Biochemist: What is the target, and where is its site?

Structural biologist: It is a carboxymuconolactone decarboxylase family protein from Alphaproteobacteria. The site is a mostly helical surface mixing hydrophobic and charged side chains. All structures here are computer models, and effects on binding are predicted from them rather than measured.

Biochemist: The target sequence is MRMDITRLAPDAYRHLLQFEQAIAGKLDKKLYHLIKLRASQINGCAFCIGMHSDEALRDGDTAERLLLLDAWHESSAFSEKERAALEWVEEVTLIADSHASKEAFDGLKRFFSEEEVAYLTLAAAAINTWNRIAISSRAQYDREQFRQRLGETKVAEPA

Our starting binder, a 66-residue minibinder, is DDEEKVESAKEMLEFIIEMVDEQNANGEDNSVGQERSVYYFEMMFGDVLVDPEVQELFRKLLRRVR

Folding the sequences together gives this model.
């Protein structure tokens, strides 16, 4: 790993974990995985793409739909609600170019409460933060090791 | 320096375990956030998961999540 943020700035990292806890679960789980995966594709974060695609598949999404996500504008696989969230998350991710346009923001109001829009925006900011940490630190995703540990947890799950 | 990272990993795992225990005691469904904490721990500390003390704490965390 290129940079040892957790050794050098442990308190700040703990606050990031608490921030994630505060926003996780405030949005529909399937939508949450989708926006996290999309932001990670835009930023080119391999660790985060691996993690969020595995989460989405486990929670009932399909490989076909996730492969189409990179071209969601041209696909009928995504609902109008999902498309509004995807547009917003793309604009928040690319904020230097988009400035989080009025059109994208107004599009959210058809499907999301004011509270949901706030959490969607914080979730977009959070995933971009994690993408930046992972990329700048050269984090490596070991899917086989990770899935093995999840299998051990699931095997011990009954009773 | 590796020894320092092992100690940092143990301290972080103790923090995460305490956070998860508090959430579970409150009865709220925090499963999504708890899984994220496991993933983000692995992101930064995956290379020290070979240490027996880190492994023991990590297993304690996994038993608490879900």
């Amino acid at each position: 790993m290129r940079m040892d943020i957790t050794r050098l700035a442990p308190d700040a990292y703990r606050h990031l974990l608490q921030f994630e806890q505060a926003i996780a679960g405030k949005l529909d789980k399937k939508l949450y995985h989708l926006i996290k995966l999309r932001a990670s594709q835009i930023n080119g974060c391999a660790f985060c793409i691996g993690m969020h695609s595995d989460e989405a598949l486990r929670d009932g999404d399909t490989a076909e739909r996730l492969l189409l996500l990179d071209a969601w504008h041209e696909s009928s696989a995504f609902s109008e609600k999902e498309r509004a969230a995807l547009e917003w998350v793309e604009e928040v991710t690319l904020i230097a170019d988009s400035h989080a346009s009025k059109e994208a923001f107004d599009g959210l109001k058809r499907f999301f409460s004011e509270e949901e829009v706030a959490y969607l925006t914080l979730a977009a900011a959070a995933i971009n933060t994690w993408n930046r940490i992972a990329i700048s630190s050269r984090a490596q995703y070991d899917r086989e090791q990770f899935r093995q540990r999840l299998g051990e947890t699931k095997v011990a799950e009954p009773a | 320096d590796d020894e320092e990272k092992v100690e940092s990993a143990k301290e972080m795992l103790e923090f995460i375990i305490e956070m998860v225990d508090e959430q579970n005691a409150n009865g709220e469904d925090n499963s999504v956030g708890q899984e994220r904490s496991v993933y983000y721990f692995e992101m930064m500390f995956g290379d020290v998961l070979v240490d027996p003390e880190v492994q023991e704490l990590f297993r304690k965390l996994l038993r608490r999540v879900r």

How does it sit?

Structural biologist: Its first two helices make most of the modelled contacts. Mutations are always in the binder, and each variant is built on and compared with the reference, the best design so far.

Biochemist: Suppose I say Phe15→Asn with Tyr39→Arg would impair recognition of the target. True?

Structural biologist: True, in the prediction. Phe15 lies against target Arg14 and Gln18, and Tyr39 against target Met51, Glu55 and Phe146. The variant has no reliable placement, perhaps because polar side chains replace two broad packing surfaces.

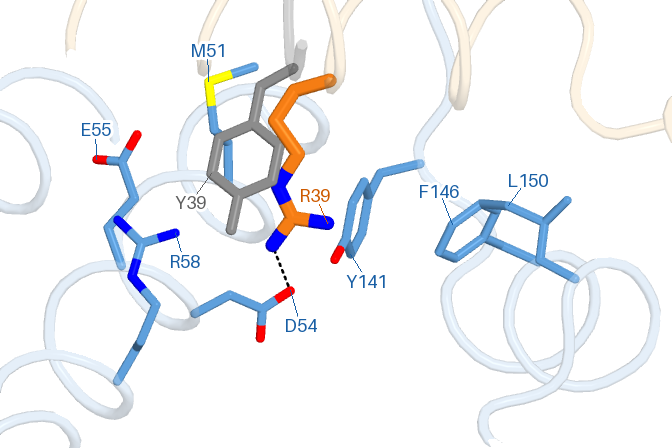
Tyr39→Arg near target Met51, Glu55 and Phe146, with the old side chain gray, the new one orange and target residues blue. These views use one predicted model apiece and draw its polar contacts as dashes; only those that persist from model to model count as bonds in the text.

Biochemist: Any binding penalty from Lys5→Glu and Phe58→Leu?

Structural biologist: None predicted, and no bonus either. Lys5 only grazes target Asp4, while Phe58, in the third helix, rests on target Arg149. Neither replacement keeps a steady contact, so both look dispensable here. The starting design remains the reference.

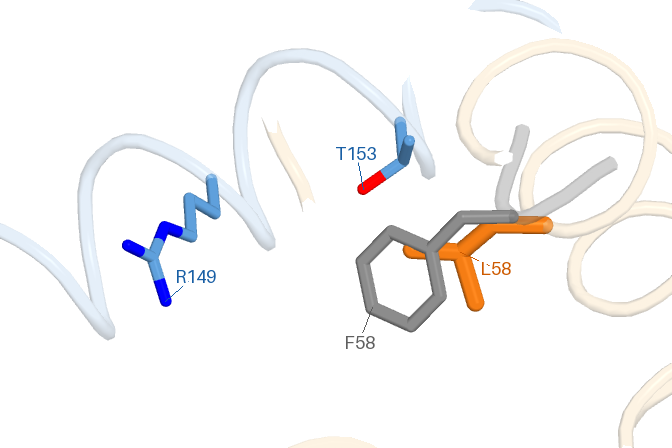
Phe58→Leu beside target Arg149 and Thr153.

Biochemist: Is Gln23→Glu, Arg36→Leu, Tyr39→Ile and Glu42→Leu worth synthesizing for tighter binding?

Structural biologist: Likely yes. The predicted gain is large, and this becomes the reference. In the second helix, Arg36 bonds to target His52 and Glu55 but sits near the like-charged target Lys36. Leu36 instead packs against target Glu20, Tyr32 and Lys36. Ile39 keeps target Met51 and Glu55, trading Phe146 for Phe47, while Leu42 settles on target Phe146, which Glu42 hardly reaches.

Glu23 swaps a hydrogen bond with target Gln21 for packing, and binder Asn30 gains hydrogen bonds to target Gln21 and Gly25. Less repulsion and more hydrophobic contact plausibly help, but no mutation can be credited alone.

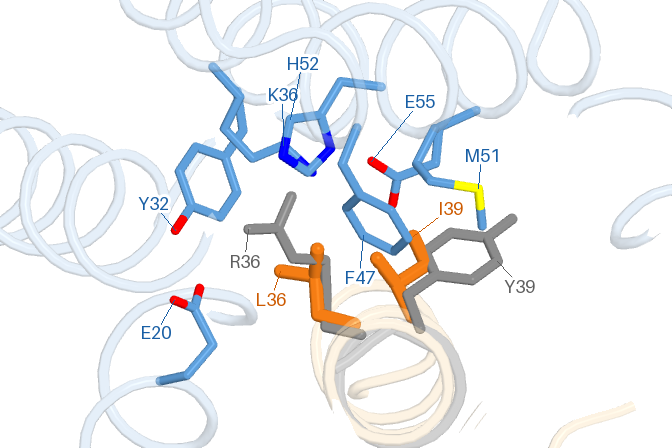
Arg36→Leu and Tyr39→Ile among target Tyr32, Lys36, Phe47 and Met51.

Biochemist: With Leu36→Ile and Arg66→His, would you call the result stronger or weaker?

Structural biologist: Much weaker, by prediction, with no dependable docking. Terminal Arg66 merely brushes target Lys154, so I suspect position 36. Isoleucine branches closer to the backbone and may not reproduce leucine's fit against target Glu20 and Tyr32.

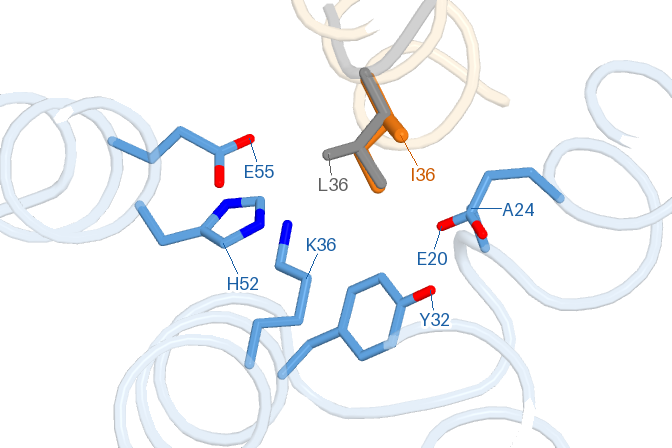
Leu36→Ile near target Glu20, Tyr32 and Lys36.

Biochemist: Briefly, Lys5→Met, Asn30→Tyr, Leu62→Tyr, Arg66→Ser and binding?

Structural biologist: They are predicted to impair it severely, leaving the placement uncertain. Lys5 and Arg66 make little contact, and Leu62 leans on target Thr153. The likeliest loss is Asn30, a loop residue whose compact amide suits hydrogen bonding around target Gln21 and Gly25.

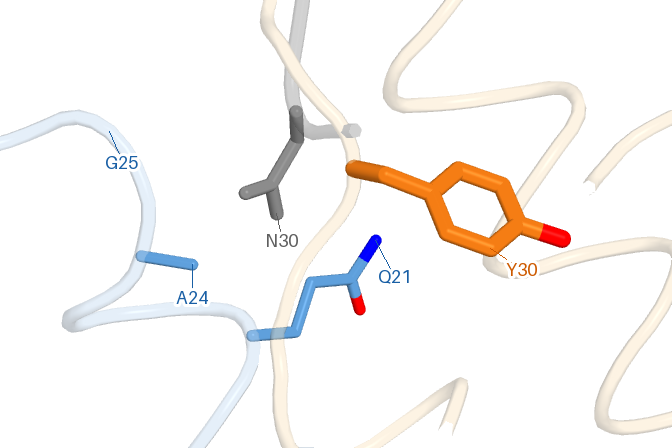
Asn30→Tyr beside target Gln21, Ala24 and Gly25.

Biochemist: Ile39→Leu with Phe58→Pro would impair recognition. True?

Structural biologist: Not true; predicted recognition stays about level, so the reference stands. Leu39 keeps target Met51 and Glu55 and exchanges Phe47 for Phe146 and Leu150, suggesting either aliphatic shape fits. Pro58 gives up phenylalanine's contact with target Leu150, so that position again looks peripheral.

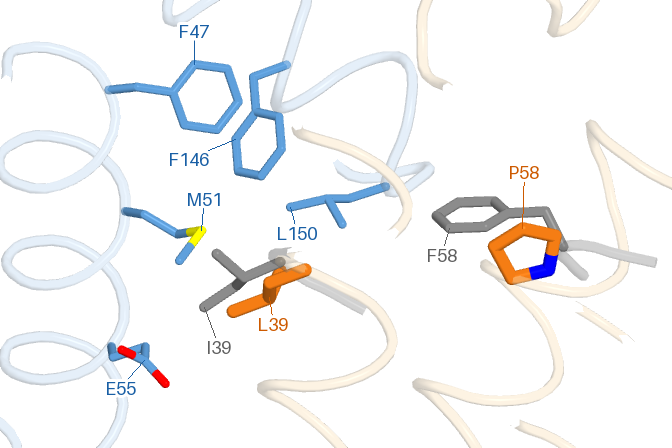
Ile39→Leu and Phe58→Pro with target Phe47, Met51, Phe146 and Leu150.

Biochemist: Do Ser8→Lys and Glu11→Lys carry a penalty?

Structural biologist: Yes, a heavy predicted one, with no convincing complex. In the first helix, Ser8 skims target Thr6 and Arg7, and Glu11 skims target Arg14. Such light contacts explain little, but lysines facing those arginines could be repelled.

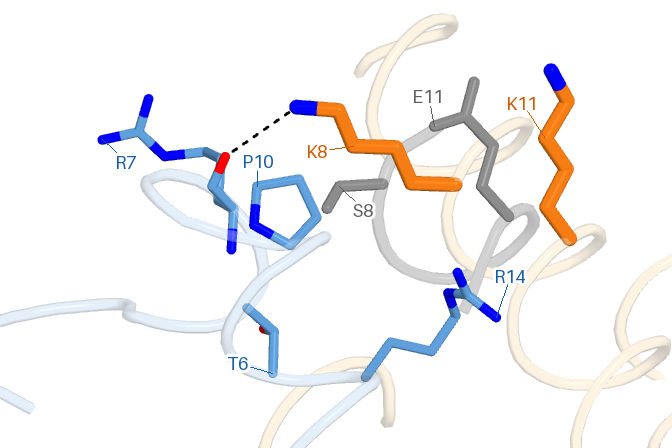
Ser8→Lys and Glu11→Lys near target Thr6, Arg7 and Arg14.

Biochemist: Would Lys5→Phe with Ile16→Ala be worth making?

Structural biologist: No, it probably binds far worse, and the model cannot place it reliably. Lys5 scarcely meets target Asp4, but Ile16 packs against target Leu17. Alanine may leave a gap in that hydrophobic contact.

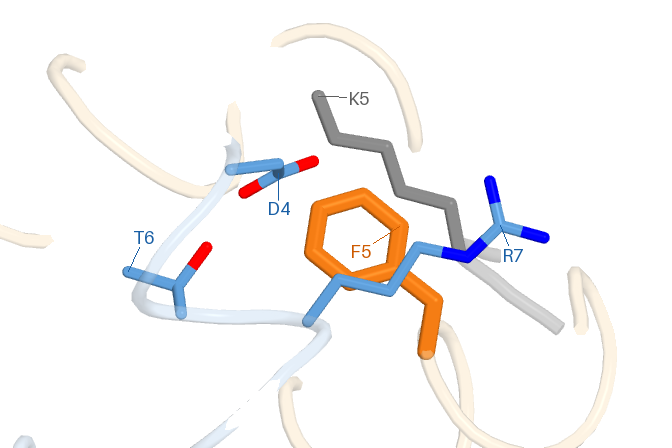
Lys5→Phe near target Asp4, Thr6 and Arg7.

Biochemist: Stronger or weaker with Phe15→His, Gly33→Phe, Phe45→Asn and Leu49→Tyr?

Structural biologist: Far weaker is the prediction, with no trustworthy arrangement. In the reference, Phe15 covers target Arg14 and Gln18, Phe45 meets target Thr6, and Leu49 meets target Arg149. Gly33 brings its backbone close enough to hydrogen-bond with target Gln21, so a ring there may not fit, though any of the four could contribute.

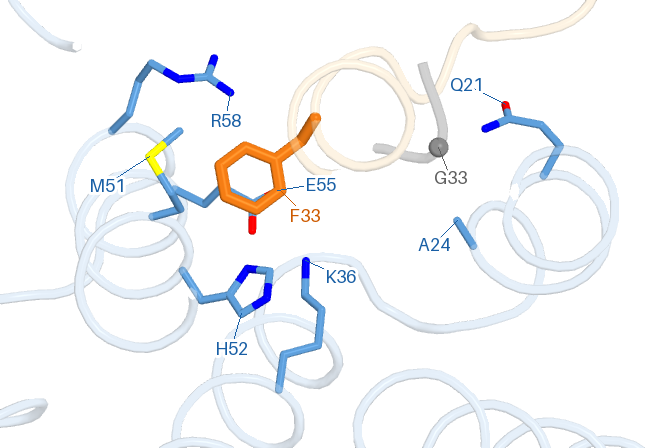
Gly33→Phe, laid onto the reference pose, near target Gln21, Ala24 and Lys36.

Biochemist: In short, what do Tyr40→Gln and Leu42→Tyr do to binding?

Structural biologist: They impair it greatly in the model, which finds no secure placement. Tyr40 packs on target Glu20 and Trp130 and hydrogen-bonds to target His52 and the Tyr13 backbone. Glutamine probably cannot replace that ring, and tyrosine may crowd Leu42's spot on target Phe146.

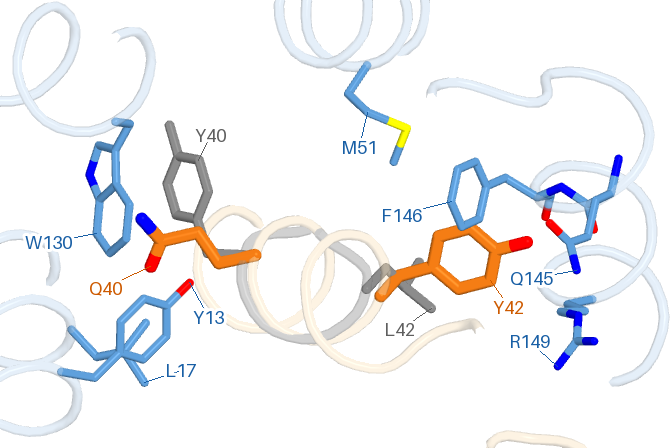
Tyr40→Gln and Leu42→Tyr, overlaid on the reference pose, with target Tyr13, Trp130 and Phe146.

Biochemist: Leu42→Thr, Met44→Tyr, Phe45→Leu and Arg59→Tyr would impair recognition. True?

Structural biologist: True, as modelled. Thr42 still meets target Phe146, Tyr44 trades target Ile5 for Asp4, Leu45 leaves target Thr6, and Tyr59 adds target Glu157 to Thr153. The binder shifts, and its Asn30 and Gly33 each lose a hydrogen bond to target Gln21, which may outweigh the new contacts.

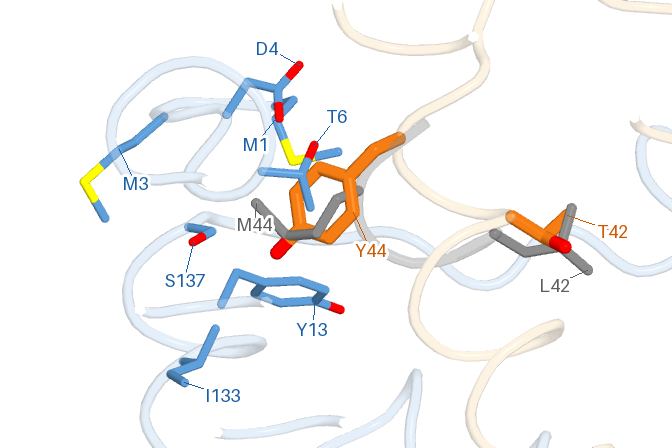
Met44→Tyr and Leu42→Thr with target Met1, Asp4, Thr6 and Tyr13.

Biochemist: Any penalty from Lys5→Arg, Glu35→Lys, Met43→Ile and Leu49→Met?

Structural biologist: Yes, a large one is predicted, and the docking is unresolved. Lys5 is marginal, Leu49 touches target Arg149, and Glu35 pairs with target Arg58 amid acidic neighbors. My suspicion falls on Met43, whose flexible chain reaches target Phe47, Trp130, Ile133 and Ala134. Shorter, branched isoleucine may fit that hydrophobic pocket poorly.

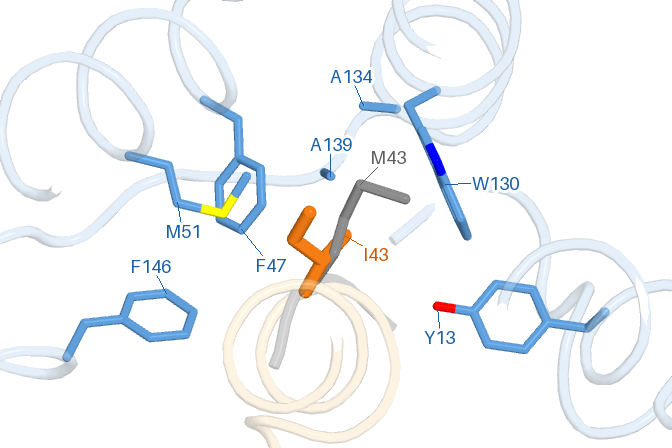
Met43→Ile among target Phe47, Trp130 and Ala134.

Biochemist: If I want tighter binding, should I synthesize Met44→Phe with Gly46→Asn?

Structural biologist: Likely yes; predicted binding improves, making this the reference. Phe44 keeps methionine's contacts with target Met1, Ile5, Thr6 and Tyr13 and adds Asp4, Ile133 and Ser137, apparently filling the space better. Gly46 offers only a backbone hydrogen bond to target Arg149, whereas Asn46 bonds to target Gln145 and Arg149 and packs on Phe146. Either or both could be responsible.

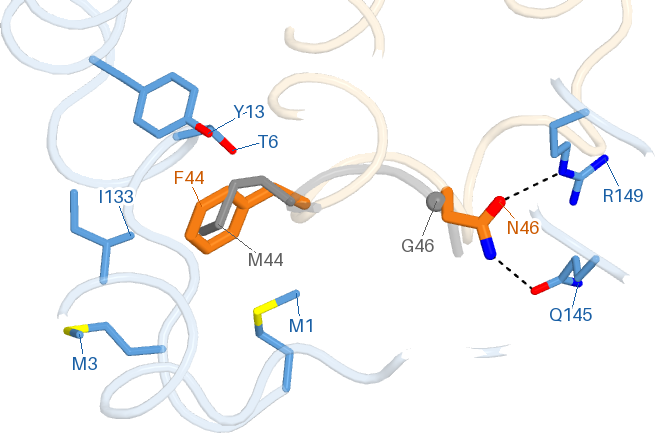
Met44→Phe and Gly46→Asn with target Tyr13, Ile133, Gln145 and Arg149.

Biochemist: Would Glu35→Arg with Phe45→Asn make a stronger or weaker binder?

Structural biologist: Stronger, by prediction, and both are carried forward. Glu35 pairs with target Arg58 but sits near acidic target Glu55 and Asp59. Arg35 forms salt bridges with target Glu55 and Glu152, accepting Arg58 as a like-charged neighbor, which seems the better bargain. Asn45 replaces packing on target Thr6 with a hydrogen bond. It also appears in the earlier variant with Gly33→Phe, so it is unlikely to explain that loss alone.

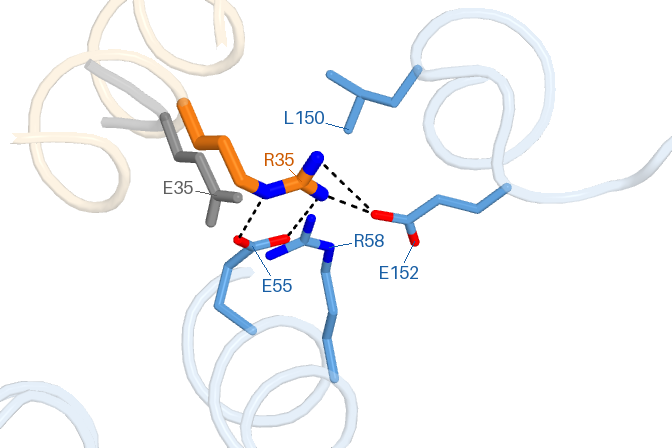
Glu35→Arg among target Glu55, Arg58 and Glu152.

Biochemist: Briefly, Ser37→Val, Asp47→Gly and binding?

Structural biologist: They are expected to impair it sharply. Ser37 lightly touches target Leu17 and Gln21, whereas Val37 packs on target Phe47 and Met51. That reflects a different binding arrangement, so the new contacts need not be a gain. Position 47 of the binder has no steady contact either way.

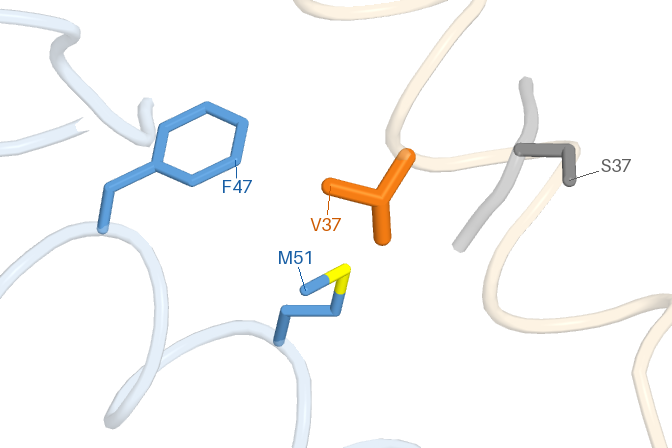
Ser37→Val, with the old binder laid onto the new pose, near target Phe47 and Met51.

Biochemist: Met12→Tyr with Phe44→Ile would impair recognition. True?

Structural biologist: True, and severely in the prediction, with no credible docking. Met12 nestles among target Thr6, Pro10, Tyr13 and Arg14, where a rigid ring may not fit. Isoleucine probably cannot span Phe44's reach from target Met1 to Ser137.

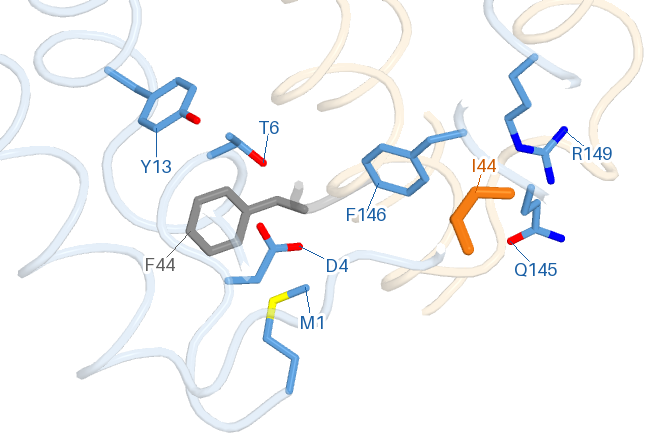
Phe44→Ile, superposed on the reference pose, near target Met1, Thr6 and Tyr13.

Biochemist: Is there a penalty for Glu11→Asp with Asp47→Gly?

Structural biologist: Yes, a large predicted one. Neither original residue holds the target, and Asp11 only grazes target Arg14. Yet the binder shifts, losing its Lys5 salt bridge to target Asp4 and an Asn30 hydrogen bond. Both variants containing Gly47 fare badly, so glycine might loosen the second helix, though it never appears alone.

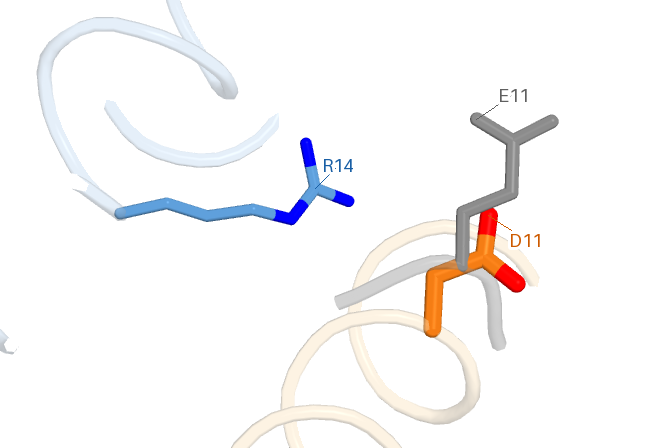
Glu11→Asp beside target Arg14.

Biochemist: Is Ser37→Pro with Asp51→Gln worth synthesizing?

Structural biologist: No, it probably binds much worse. Pro37 still brushes target Leu17, and loop position 51 stays clear of the target. Proline may distort the second helix, which would fit binder Arg35 losing target Glu152 and binder Ile39 losing target Phe146.

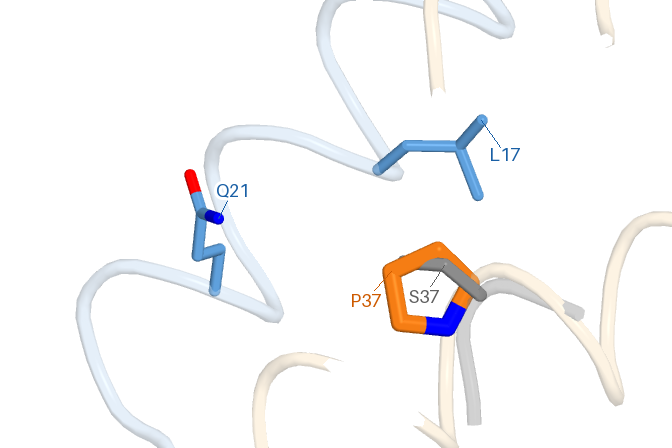
Ser37→Pro near target Leu17 and Gln21.

Biochemist: Stronger or weaker with Lys5→Arg, Val20→Leu, Gln34→Leu and Leu49→Ile?

Structural biologist: Weaker, in the model. Arg5 keeps the salt bridge to target Asp4, Ile49 still meets target Arg149, and position 20 has no steady contact. However, Gln34's backbone hydrogen bond to target Gln21 disappears with leucine, as does one from Asn30, which may account for the decline.

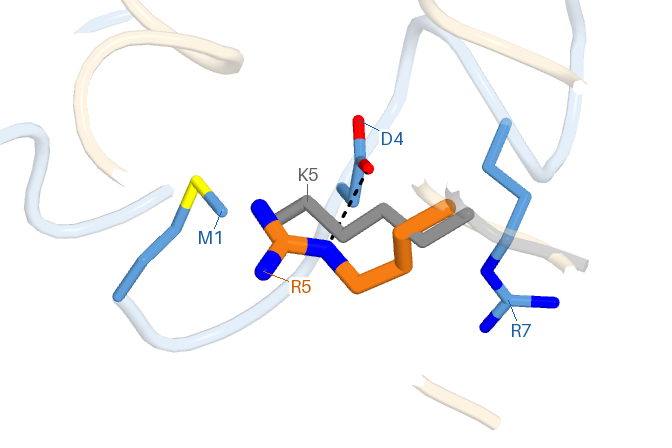
Lys5→Arg near target Met1, Asp4 and Arg7.

Biochemist: Which design is best overall?

Structural biologist: The one carrying Gln23→Glu, Glu35→Arg, Arg36→Leu, Tyr39→Ile, Glu42→Leu, Met44→Phe, Phe45→Asn and Gly46→Asn. Its interface is confidently modelled, and it is predicted to bind far better than the start.

Its sequence is DDEEKVESAKEMLEFIIEMVDEENANGEDNSVGQRLSVIYFLMFNNDVLVDPEVQELFRKLLRRVR

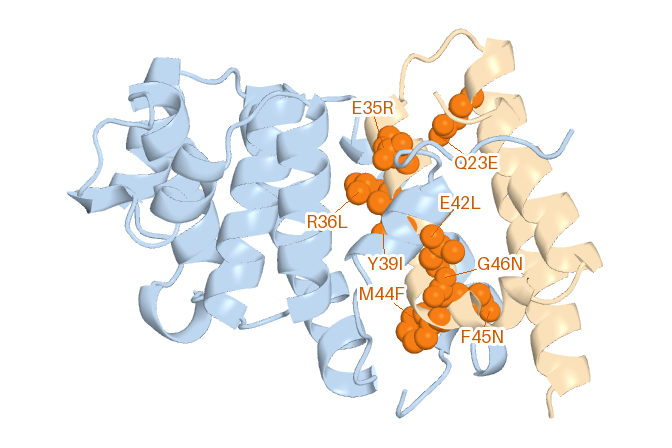
The final complex, target pale blue and binder pale orange, with side chains that differ from the start as orange spheres.

Biochemist: So what does this target want from a binder?

Structural biologist: The predictions favor a hydrophobic face on the second helix: leucine at 36 and 42, isoleucine or leucine at 39, tyrosine at 40, methionine at 43 and phenylalanine at 44. These cover a patch including target Tyr13, Phe47, Met51, Trp130 and Phe146. Binder Met12, Phe15 and Ile16 add packing from the first helix.

Around that core, they favor matched polar groups on the binder: Arg35 toward target Glu55 and Glu152, Asn30 at target Gln21, Asn45 at target Thr6, and Asn46 at target Gln145 and Arg149. Binder position 58 looks permissive.

The warnings are inferences, since mutations come in groups. The predictions argue against lysines at binder positions 8 and 11, bulky rings at 30 and 33, isoleucine at 36, 43 or 44, valine or proline at 37, and glycine at 47.